# Mutating a nanobody against the 8-oxo-dGTP diphosphatase YtkD

The target was the 8-oxo-dGTP diphosphatase YtkD from Bacillota, and the binder was a 126-residue nanobody. Every structure and binding outcome here was predicted by computation, and none comes from an assay.

Target sequence: MLEVKFYDSVDDSLLKFAVIVSQSNGKWVFCKHKERDTYEVPGGHREAGESILETAKRELQEETGAIRFDMKPLCVYSVTGKTRVNDTGEESLGLLCYAEITEFATELHSEMEKIVLLGELPEEWTYPLIQPKLIEKYLQMKNTIDFRLRA

Starting nanobody: QVQLVESGGGLVQAGGSLRLSCAASGNISINYIMGWYRQTPGSQRELVATIELALGQPAGNTNYVDSVKGRFTISGDNAKNTVYLQMSSLKPEDTAVYYCNLRQYRVTTGKEYDYWGQGTQVTVSS

Modelled complex:
């Protein structure tokens, strides 16, 4: 059984991946899965020598073609349980970020077929037990604190 | 669970400068806002400046009350969870107790929390 937990912070060295809830001009930005006709939040695994924020920025650029954006870390989350991306089932920790993308490149280098801009959240998710919870957490944070917009 | 330690207040002549510091410690989230507020006797505490901070990023957006724009600068060192207020061209009307604030959302509780320092007196003589 999959379990998703949220943490306010952990040591950077424990973070294995980053996932970036993204919007552009009032629309959600998703990657569309080539084979399953499903949607997923941009993100990916940390590479050797990167800080987790470097991973987040690189993955956003690679997966969406973003070249101008404002990115903010939000919190840490974990996934426990066996999945296609977690075959041991051990708790794995990642950084949840938000990004406002203002400019996309015309050339995309990504294993995803394409990005999509959606006015509403999708119903068909590549990771249906994980990523809807990440969107919900972002919305809770946005609606509760909107603190980065008030100052 | 979060403590704020302020320093740098004092007495200064009009036209002079002061630098306030505030160091935060304790259970600090990845993403938070720090700021300075000020209060005179008989008045409500008012915003002076804020700065967005996040672990491992340069300091984010700043905001200032109009009366201090061009004279005060807020900056942050998010590696040390510390914020500074550089006050220049000080006027007698800047005389107040200055309070450091840290505001953060905690995902574990789903609530926003404000933390306040003890206040430091700034007195600008004419």
């Amino acid at each position: 059984m999959l379990e998703v937990k949220f943490y306010d912070s952990v040591d950077d060295s424990l973070l294995k991946f980053a996932v970036i809830v993204s919007q552009s001009n009032g629309k959600w930005v998703f990657c569309k899965h080539k084979e399953r006709d499903t949607y997923e939040v941009p993100g990916g695994h940390r590479e050797a020598g990167e800080s987790i924020l470097e991973t987040a920025k690189r993955e956003l650029q690679e997966e969406t073609g973003a070249i101008r954006f404002d990115m903010k870390p939000l919190c840490v989350y974990s996934v426990t349980g066996k999945t296609r991306v977690n075959d041991t089932g051990e708790e794995s920790l990642g950084l949840l970020c938000y990004a406002e993308i203002t400019e996309f490149a015309t050339e995309l280098h990504s294993e995803m077929e394409k990005i999509v801009l959606l006015g509403e959240l999708p119903e068909e998710w590549t990771y249906p037990l994980i990523q809807p919870k990440l969107i919900e957490k972002y919305l809770q944070m946005k609606n509760t604190i909107d603190f980065r917009l008030r100052a | 669970q979060v403590q704020l330690v302020e320093s740098g207040g004092g007495l200064v002549q009009a036209g002079g400068s002061l630098r306030l510091s505030c160091a935060a410690s304790g259970n600090i989230s990845i993403n938070y806002i720090m700021g300075w507020y000020r209060q005179t006797p008989g008045s409500q505490r008012e915003l002076v400046a804020t700065i967005e901070l996040a672990l491992g990023q340069p300091a984010g957006n700043t905001n200032y009350v109009d009366s201090v724009k061009g004279r005060f600068t807020i900056s942050g060192d998010n590696a040390k969870n510390t914020v500074y207020l550089q006050m220049s061209s000080l006027k007698p009307e800047d005389t107040a107790v200055y309070y450091c604030n840290l505001r953060q959302y905690r995902v574990t509780t789903g609530k926003e929390y404000d933390y306040w320092g003890q206040g430091t007196q700034v007195t600008v003589s004419s």

Positions run sequentially along each chain and follow no antibody numbering scheme.

The starting design sat against the target with all three CDR loops. In CDR1, I30 lay on target S9, P73 and C75, while in CDR2, E52 formed a salt bridge with target K72. In CDR3, R106, V107 and T108 gathered around the target's loop residue D8, Y105 rested on a helix, and R103 stood near the like-charged target R150.

Each round was built on, and compared with, the best design so far, called the template.

## Round 1: T to I at position 108

With T to I at position 108, the binder was predicted to underperform the template. In CDR3, threonine had hydrogen-bonded to target D8, whereas isoleucine only grazed it. A bulkier, nonpolar side chain probably fitted poorly beside that carboxylate. The mutation was dropped.

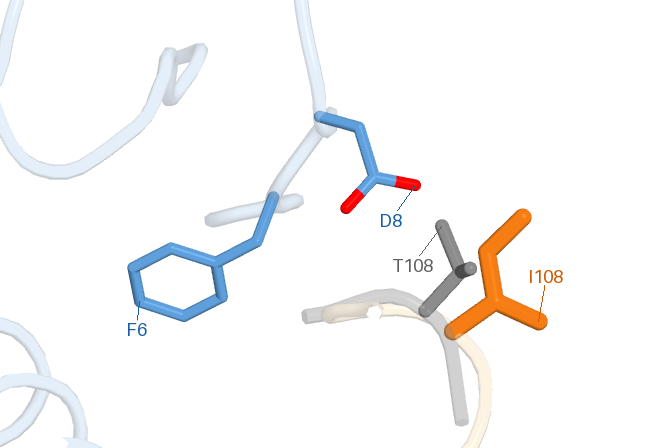
T to I at position 108 near target F6 and D8, with the old side chain gray, the new one orange and target residues blue. The close-ups each come from a single predicted structure, whose polar contacts are dashed; some don't hold up in repeat predictions, and the text doesn't count them.

## Round 2: L to F at position 55, Y to H at position 105

As for L to F at position 55 with Y to H at position 105, predicted binding ended up far worse. L55 in CDR2 had only brushed target L53, but Y105 had covered target M141, T144 and I145. The variant could not be placed reliably. Histidine may have been too small and polar for that patch, though either mutation could have been responsible. Neither was kept.

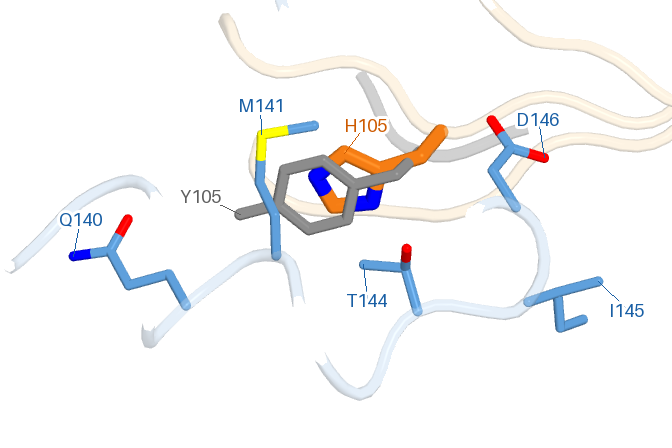
Y to H at position 105, with target Q140, M141, T144, I145 and D146.

## Round 3: S to A at position 29, I to N at position 33

The variant with S to A at position 29 and I to N at position 33 was expected to associate about as readily as the template. Both CDR1 positions were peripheral. Alanine, like serine, skimmed target D8, and asparagine gave up only a faint contact with target F147. The template stood.

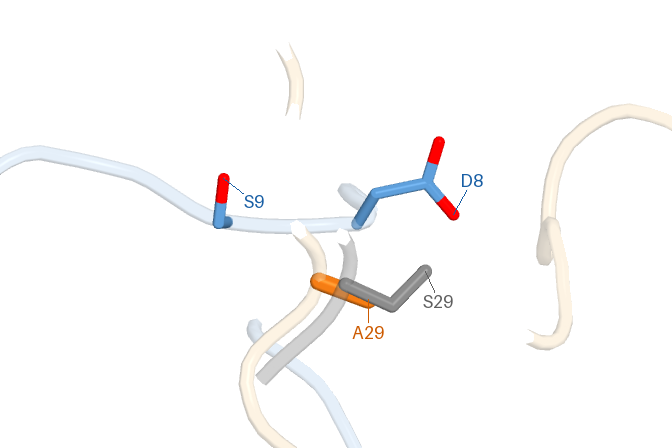
S to A at position 29, beside target D8 and S9.

## Round 4: Y to V at position 105

The binder bearing Y to V at position 105 underperformed the template in the prediction. Valine reached target I145 but left M141 and T144, suggesting that it was too short to replace a ring lying along the helix. New backbone hydrogen bonds elsewhere in CDR3 did not compensate, and tyrosine stayed.

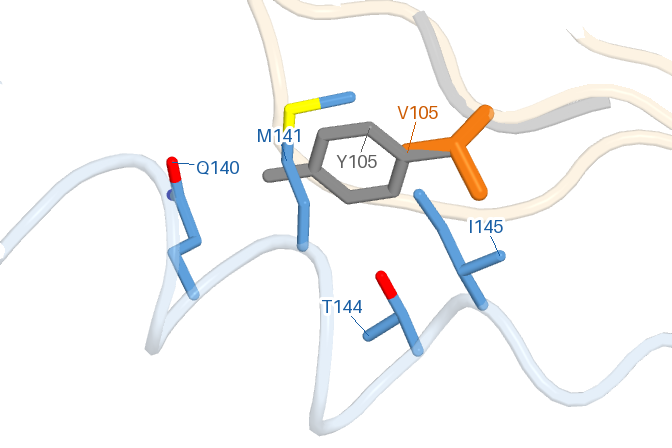
Y to V at position 105, with target Q140, M141, T144 and I145.

## Round 5: E to I at position 52, E to Y at position 112

The form with E to I at position 52 and E to Y at position 112 was modelled to grip the target less tightly. I52 traded the salt bridge to target K72 for contact with target L149. Y112 stayed on target I145 and added hydrogen bonds to the helix backbone. The lost charge pair may have outweighed these gains, but the mutations were not separated. Both were discarded.

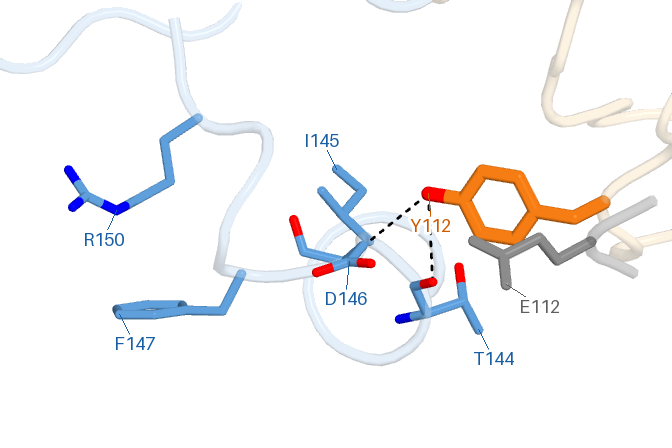
E to Y at position 112, with target T144, I145, D146, F147 and R150.

## Round 6: S to E at position 29, T to K at position 108

With S to E at position 29 and T to K at position 108, the binder was predicted to fall far below the template. Both original residues had bordered target D8, and the variant had no dependable binding pose. Glutamate might have repelled D8, or lysine might have been too long despite its complementary charge. Neither went forward.

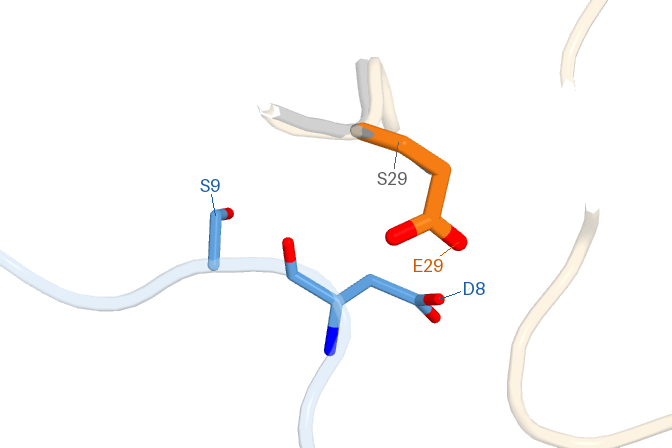
S to E at position 29, laid onto the earlier design's pose beside target D8 and S9.

## Round 7: N to W at position 31, T to M at position 50

As for N to W at position 31 with T to M at position 50, the binder ended up with better predicted binding. In CDR1, a hydrogen bond to the backbone of target P73 gave way to tryptophan lying against target L74 and I145. In CDR2, methionine reached target L149, where threonine had made no lasting contact. Covering these nonpolar side chains plausibly helped, though the credit belonged to the pair. This became the template.

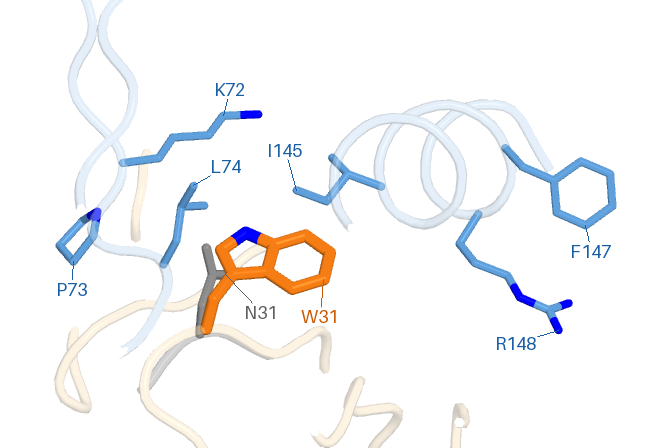
N to W at position 31, among target K72, P73, L74, I145, F147 and R148.

## Round 8: L to I at position 55, V to M at position 107

The variant with L to I at position 55 and V to M at position 107 was expected to associate far less readily than the template. Position 55 lost its contact with target P73. M107 retained most of valine's contacts but lost target Y7, and binder T108 lost its hydrogen bond to target D8. Methionine may have crowded a snug site, although its effect was not isolated. Both mutations were dropped.

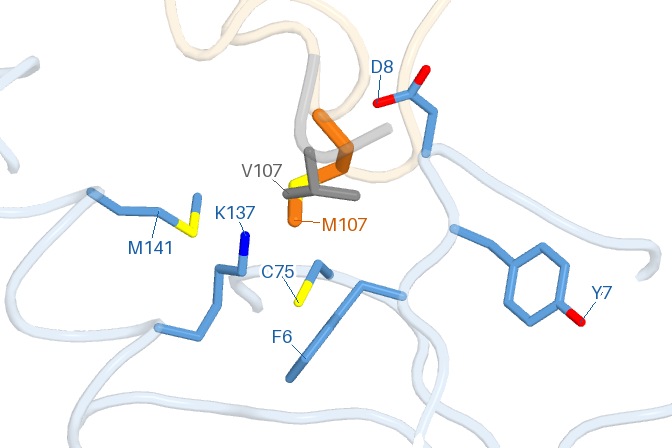
V to M at position 107, among target F6, Y7, D8, C75, K137 and M141.

## Round 9: I to T at position 30, Y to W at position 105

The binder bearing I to T at position 30 and Y to W at position 105 was computed to do far worse than the template. I30 had nestled against target S9, P73, L74, C75 and L95, and Y105 against target M141 and T144. No trustworthy pose emerged, so new contacts could not be read. Tryptophan may have been too broad for the helix site, but this round could not assign blame. The template was unchanged.

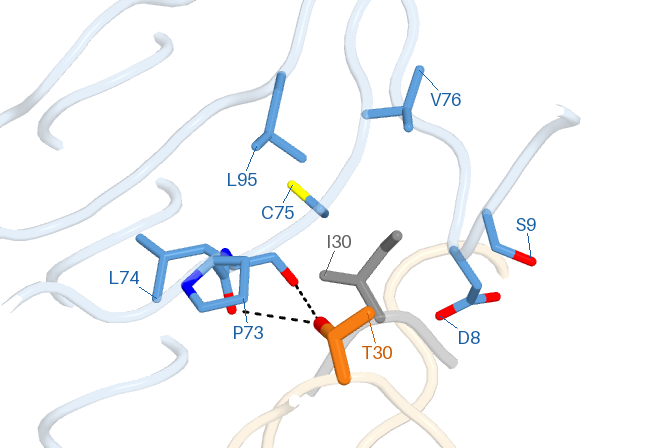
I to T at position 30, with target D8, S9, P73, L74, C75, V76 and L95.

## Round 10: G to D at position 110

The form with G to D at position 110 was predicted to grip the target more tightly. This CDR3 glycine had made no regular contact, whereas aspartate formed a salt bridge with target K137 on the helix. That charge pair was the likely source of the gain, although binder I33 also settled onto target F147 and R150. The mutation joined the template.

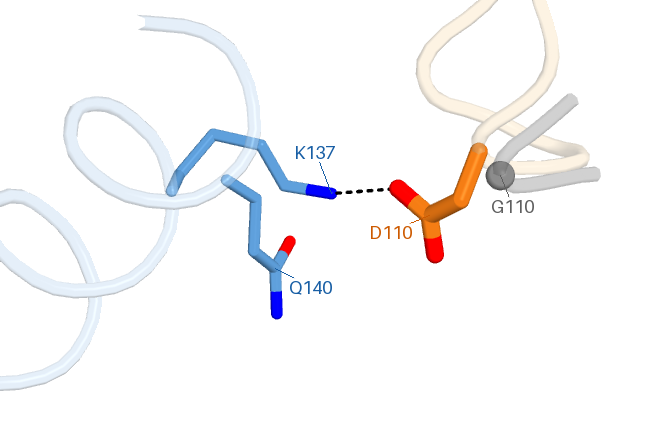
G to D at position 110, near target K137 and Q140.

## Round 11: W to I at position 31, R to Y at position 103

With W to I at position 31 and R to Y at position 103, the binder was predicted to outbind the template. W31 had by then shifted onto target T144 and I145, while isoleucine sat on target L74. In CDR3, arginine had pressed against the like-charged target R150, whereas tyrosine lay against target R148. Binder I33 gained contacts with target I145, R148 and L149.

Replacing a positive charge with an aromatic ring plausibly suited this arginine-rich stretch, though neither mutation was tested alone. Both were carried forward.

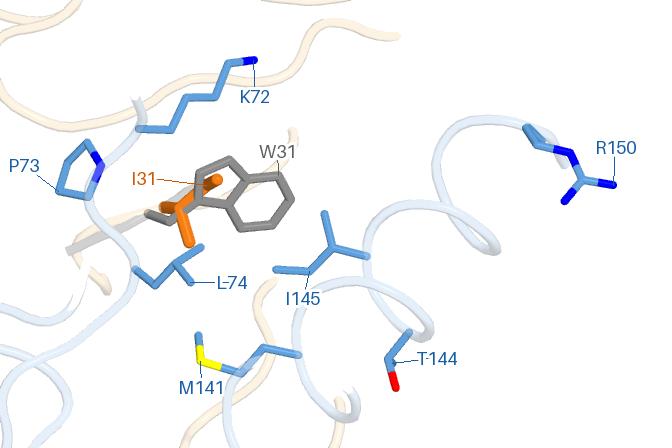
W to I at position 31, with target K72, P73, L74, M141, T144, I145 and R150.

## Round 12: I to R at position 31, L to M at position 53

As for I to R at position 31 with L to M at position 53, computed binding ended up worse. Arginine left target L74, touched I145 and paired with D146, but also came close to the target's positive K72. Binder position 53 made no consistent contact either way, so arginine was the likelier cause. Neither was retained.

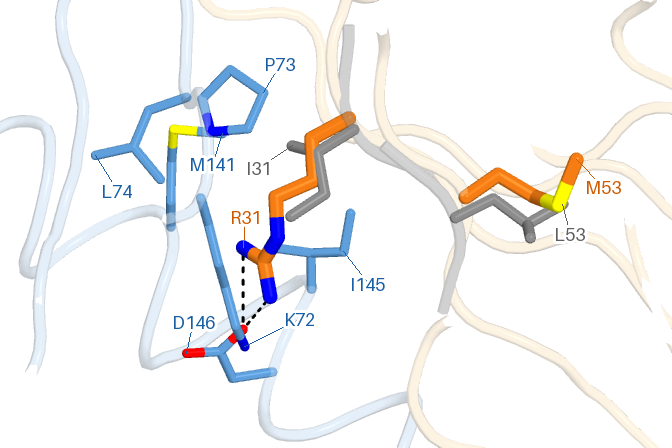
I to R at position 31 and L to M at position 53, with target K72, P73, L74, I145 and D146.

## Round 13: I to M at position 30

The variant with I to M at position 30 was expected to associate about as readily as the template. Methionine preserved the contacts with target S9, P73, L74 and C75 and extended to L95. The extra reach brought no evident benefit, so isoleucine remained.

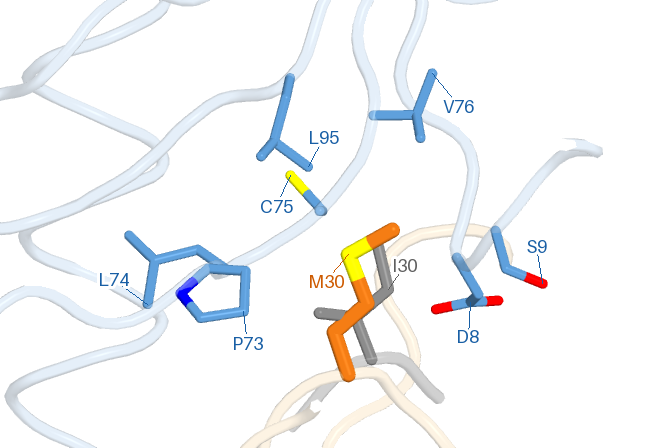
I to M at position 30, with target S9, P73, L74, C75 and L95.

## Round 14: Y to W at position 103, D to N at position 114

The binder bearing Y to W at position 103 and D to N at position 114 performed like the template in the prediction. Tryptophan stayed on target R148 and spread to T144 and I145. At CDR3 position 114, a salt bridge to target R148 became a hydrogen bond. The changes may have offset each other or mattered little, and neither was adopted.

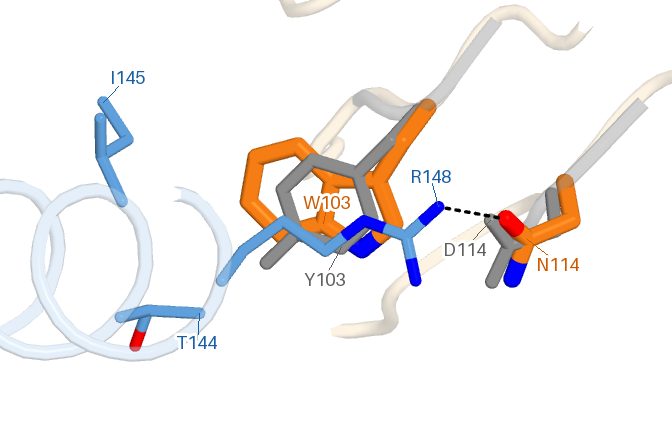
Y to W at position 103 and D to N at position 114, with target T144, I145 and R148.

## Round 15: Y to F at position 103, T to A at position 108

The form with Y to F at position 103 and T to A at position 108 was modelled to grip the target about as tightly as before. Phenylalanine still lay on target R148, and alanine hydrogen-bonded to target D8 through its backbone. Both hydroxyls seemed dispensable, so the earlier losses at position 108 may have reflected bulk. The template stayed.

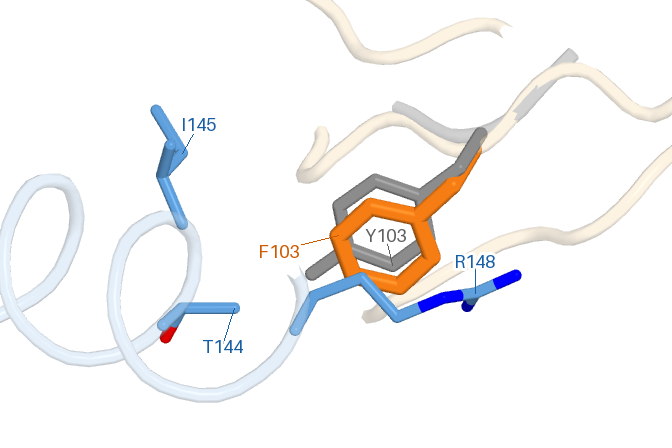
Y to F at position 103, with target T144, I145 and R148.

## Round 16: E to D at position 52

With E to D at position 52, the binder was predicted to underperform the template by a wide margin. Aspartate kept the salt bridge to target K72 and even escaped the nearby negative charge of target D146. The contacts therefore did not explain the loss. Glutamate was retained.

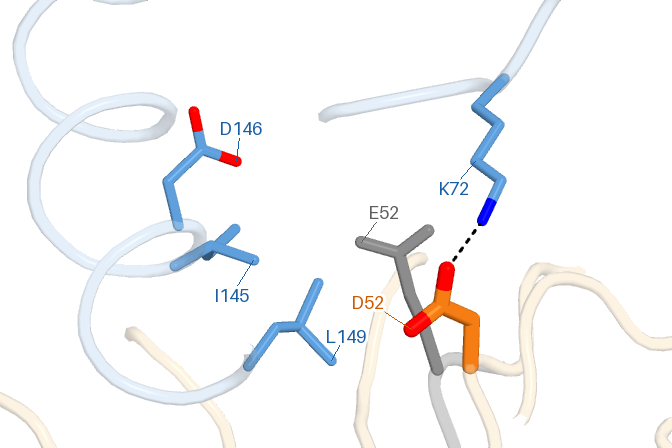
E to D at position 52, with target K72, I145, D146 and L149.

## Round 17: I to T at position 30, N to M at position 101

As for I to T at position 30 with N to M at position 101, predicted binding ended up about as before. Threonine exchanged contacts with target S9 and C75 for hydrogen bonds to the backbone of target D8. In CDR3, methionine gave up asparagine's hydrogen bond to target R148. Threonine's acceptance here cast more suspicion on W105 in round 9, although the template had since changed. Neither mutation was kept.

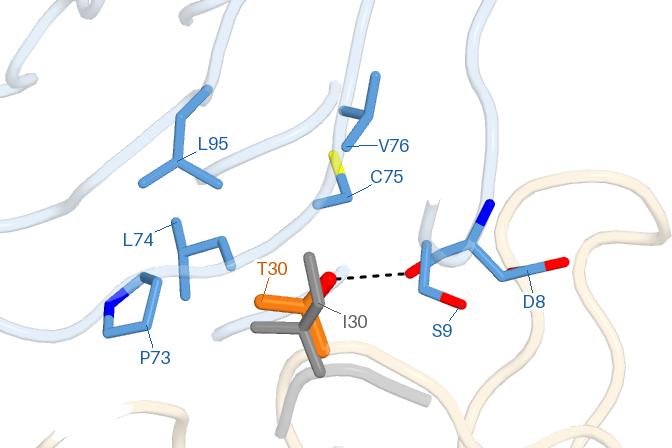
I to T at position 30, with target D8, S9, P73, L74 and C75.

## Round 18: I to P at position 30

The variant with I to P at position 30 was expected to associate about as readily as the template. Proline released target S9 and C75 but held P73 and L74, as isoleucine, methionine and threonine had on this template. That shared contact may have been enough. The template stood.

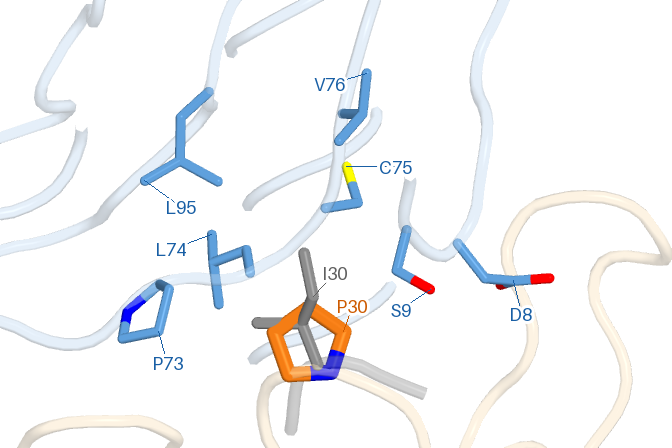
I to P at position 30, with target D8, S9, P73, L74 and C75.

## The final design

The best design was the one from round 11, predicted to bind far better than the start and with a confidently modelled interface. Overall it carried N to I at position 31, T to M at position 50, R to Y at position 103 and G to D at position 110.

Final nanobody: QVQLVESGGGLVQAGGSLRLSCAASGNISIIYIMGWYRQTPGSQRELVAMIELALGQPAGNTNYVDSVKGRFTISGDNAKNTVYLQMSSLKPEDTAVYYCNLYQYRVTTDKEYDYWGQGTQVTVSS

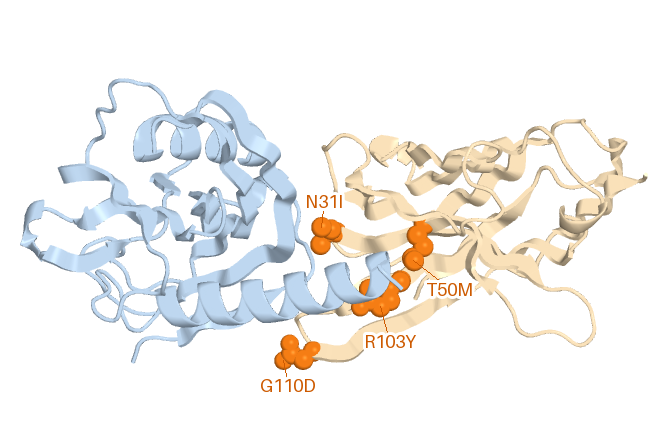
The final complex, with the target pale blue, the binder pale orange and side chains that differ from the start as orange spheres.

## What this target wants from a binder

Along the target's helical surface, the predictions favored an aspartate at binder position 110 to meet target K137, the only gain traced to a single mutation. They also favored tyrosine at 105 over target Q140, M141 and T144, methionine at 50 on target L149, and an uncharged aromatic ring at 103 beside target R148.

On the strand side, they favored a nonpolar residue at binder position 31 against target L74, and glutamate specifically at 52 for target K72. Position 30 accepted several side chains that covered target P73 and L74. Around target D8, the preferred arrangement kept the salt bridge from binder R106, a compact valine at 107 and a small residue at 108.

The predictions argued against shortening E52, replacing Y105 or enlarging position 108. On evidence from paired mutations, they also discouraged arginine at 31 or 103, where it faced the target's own positive charges, and changes at 55 or 107.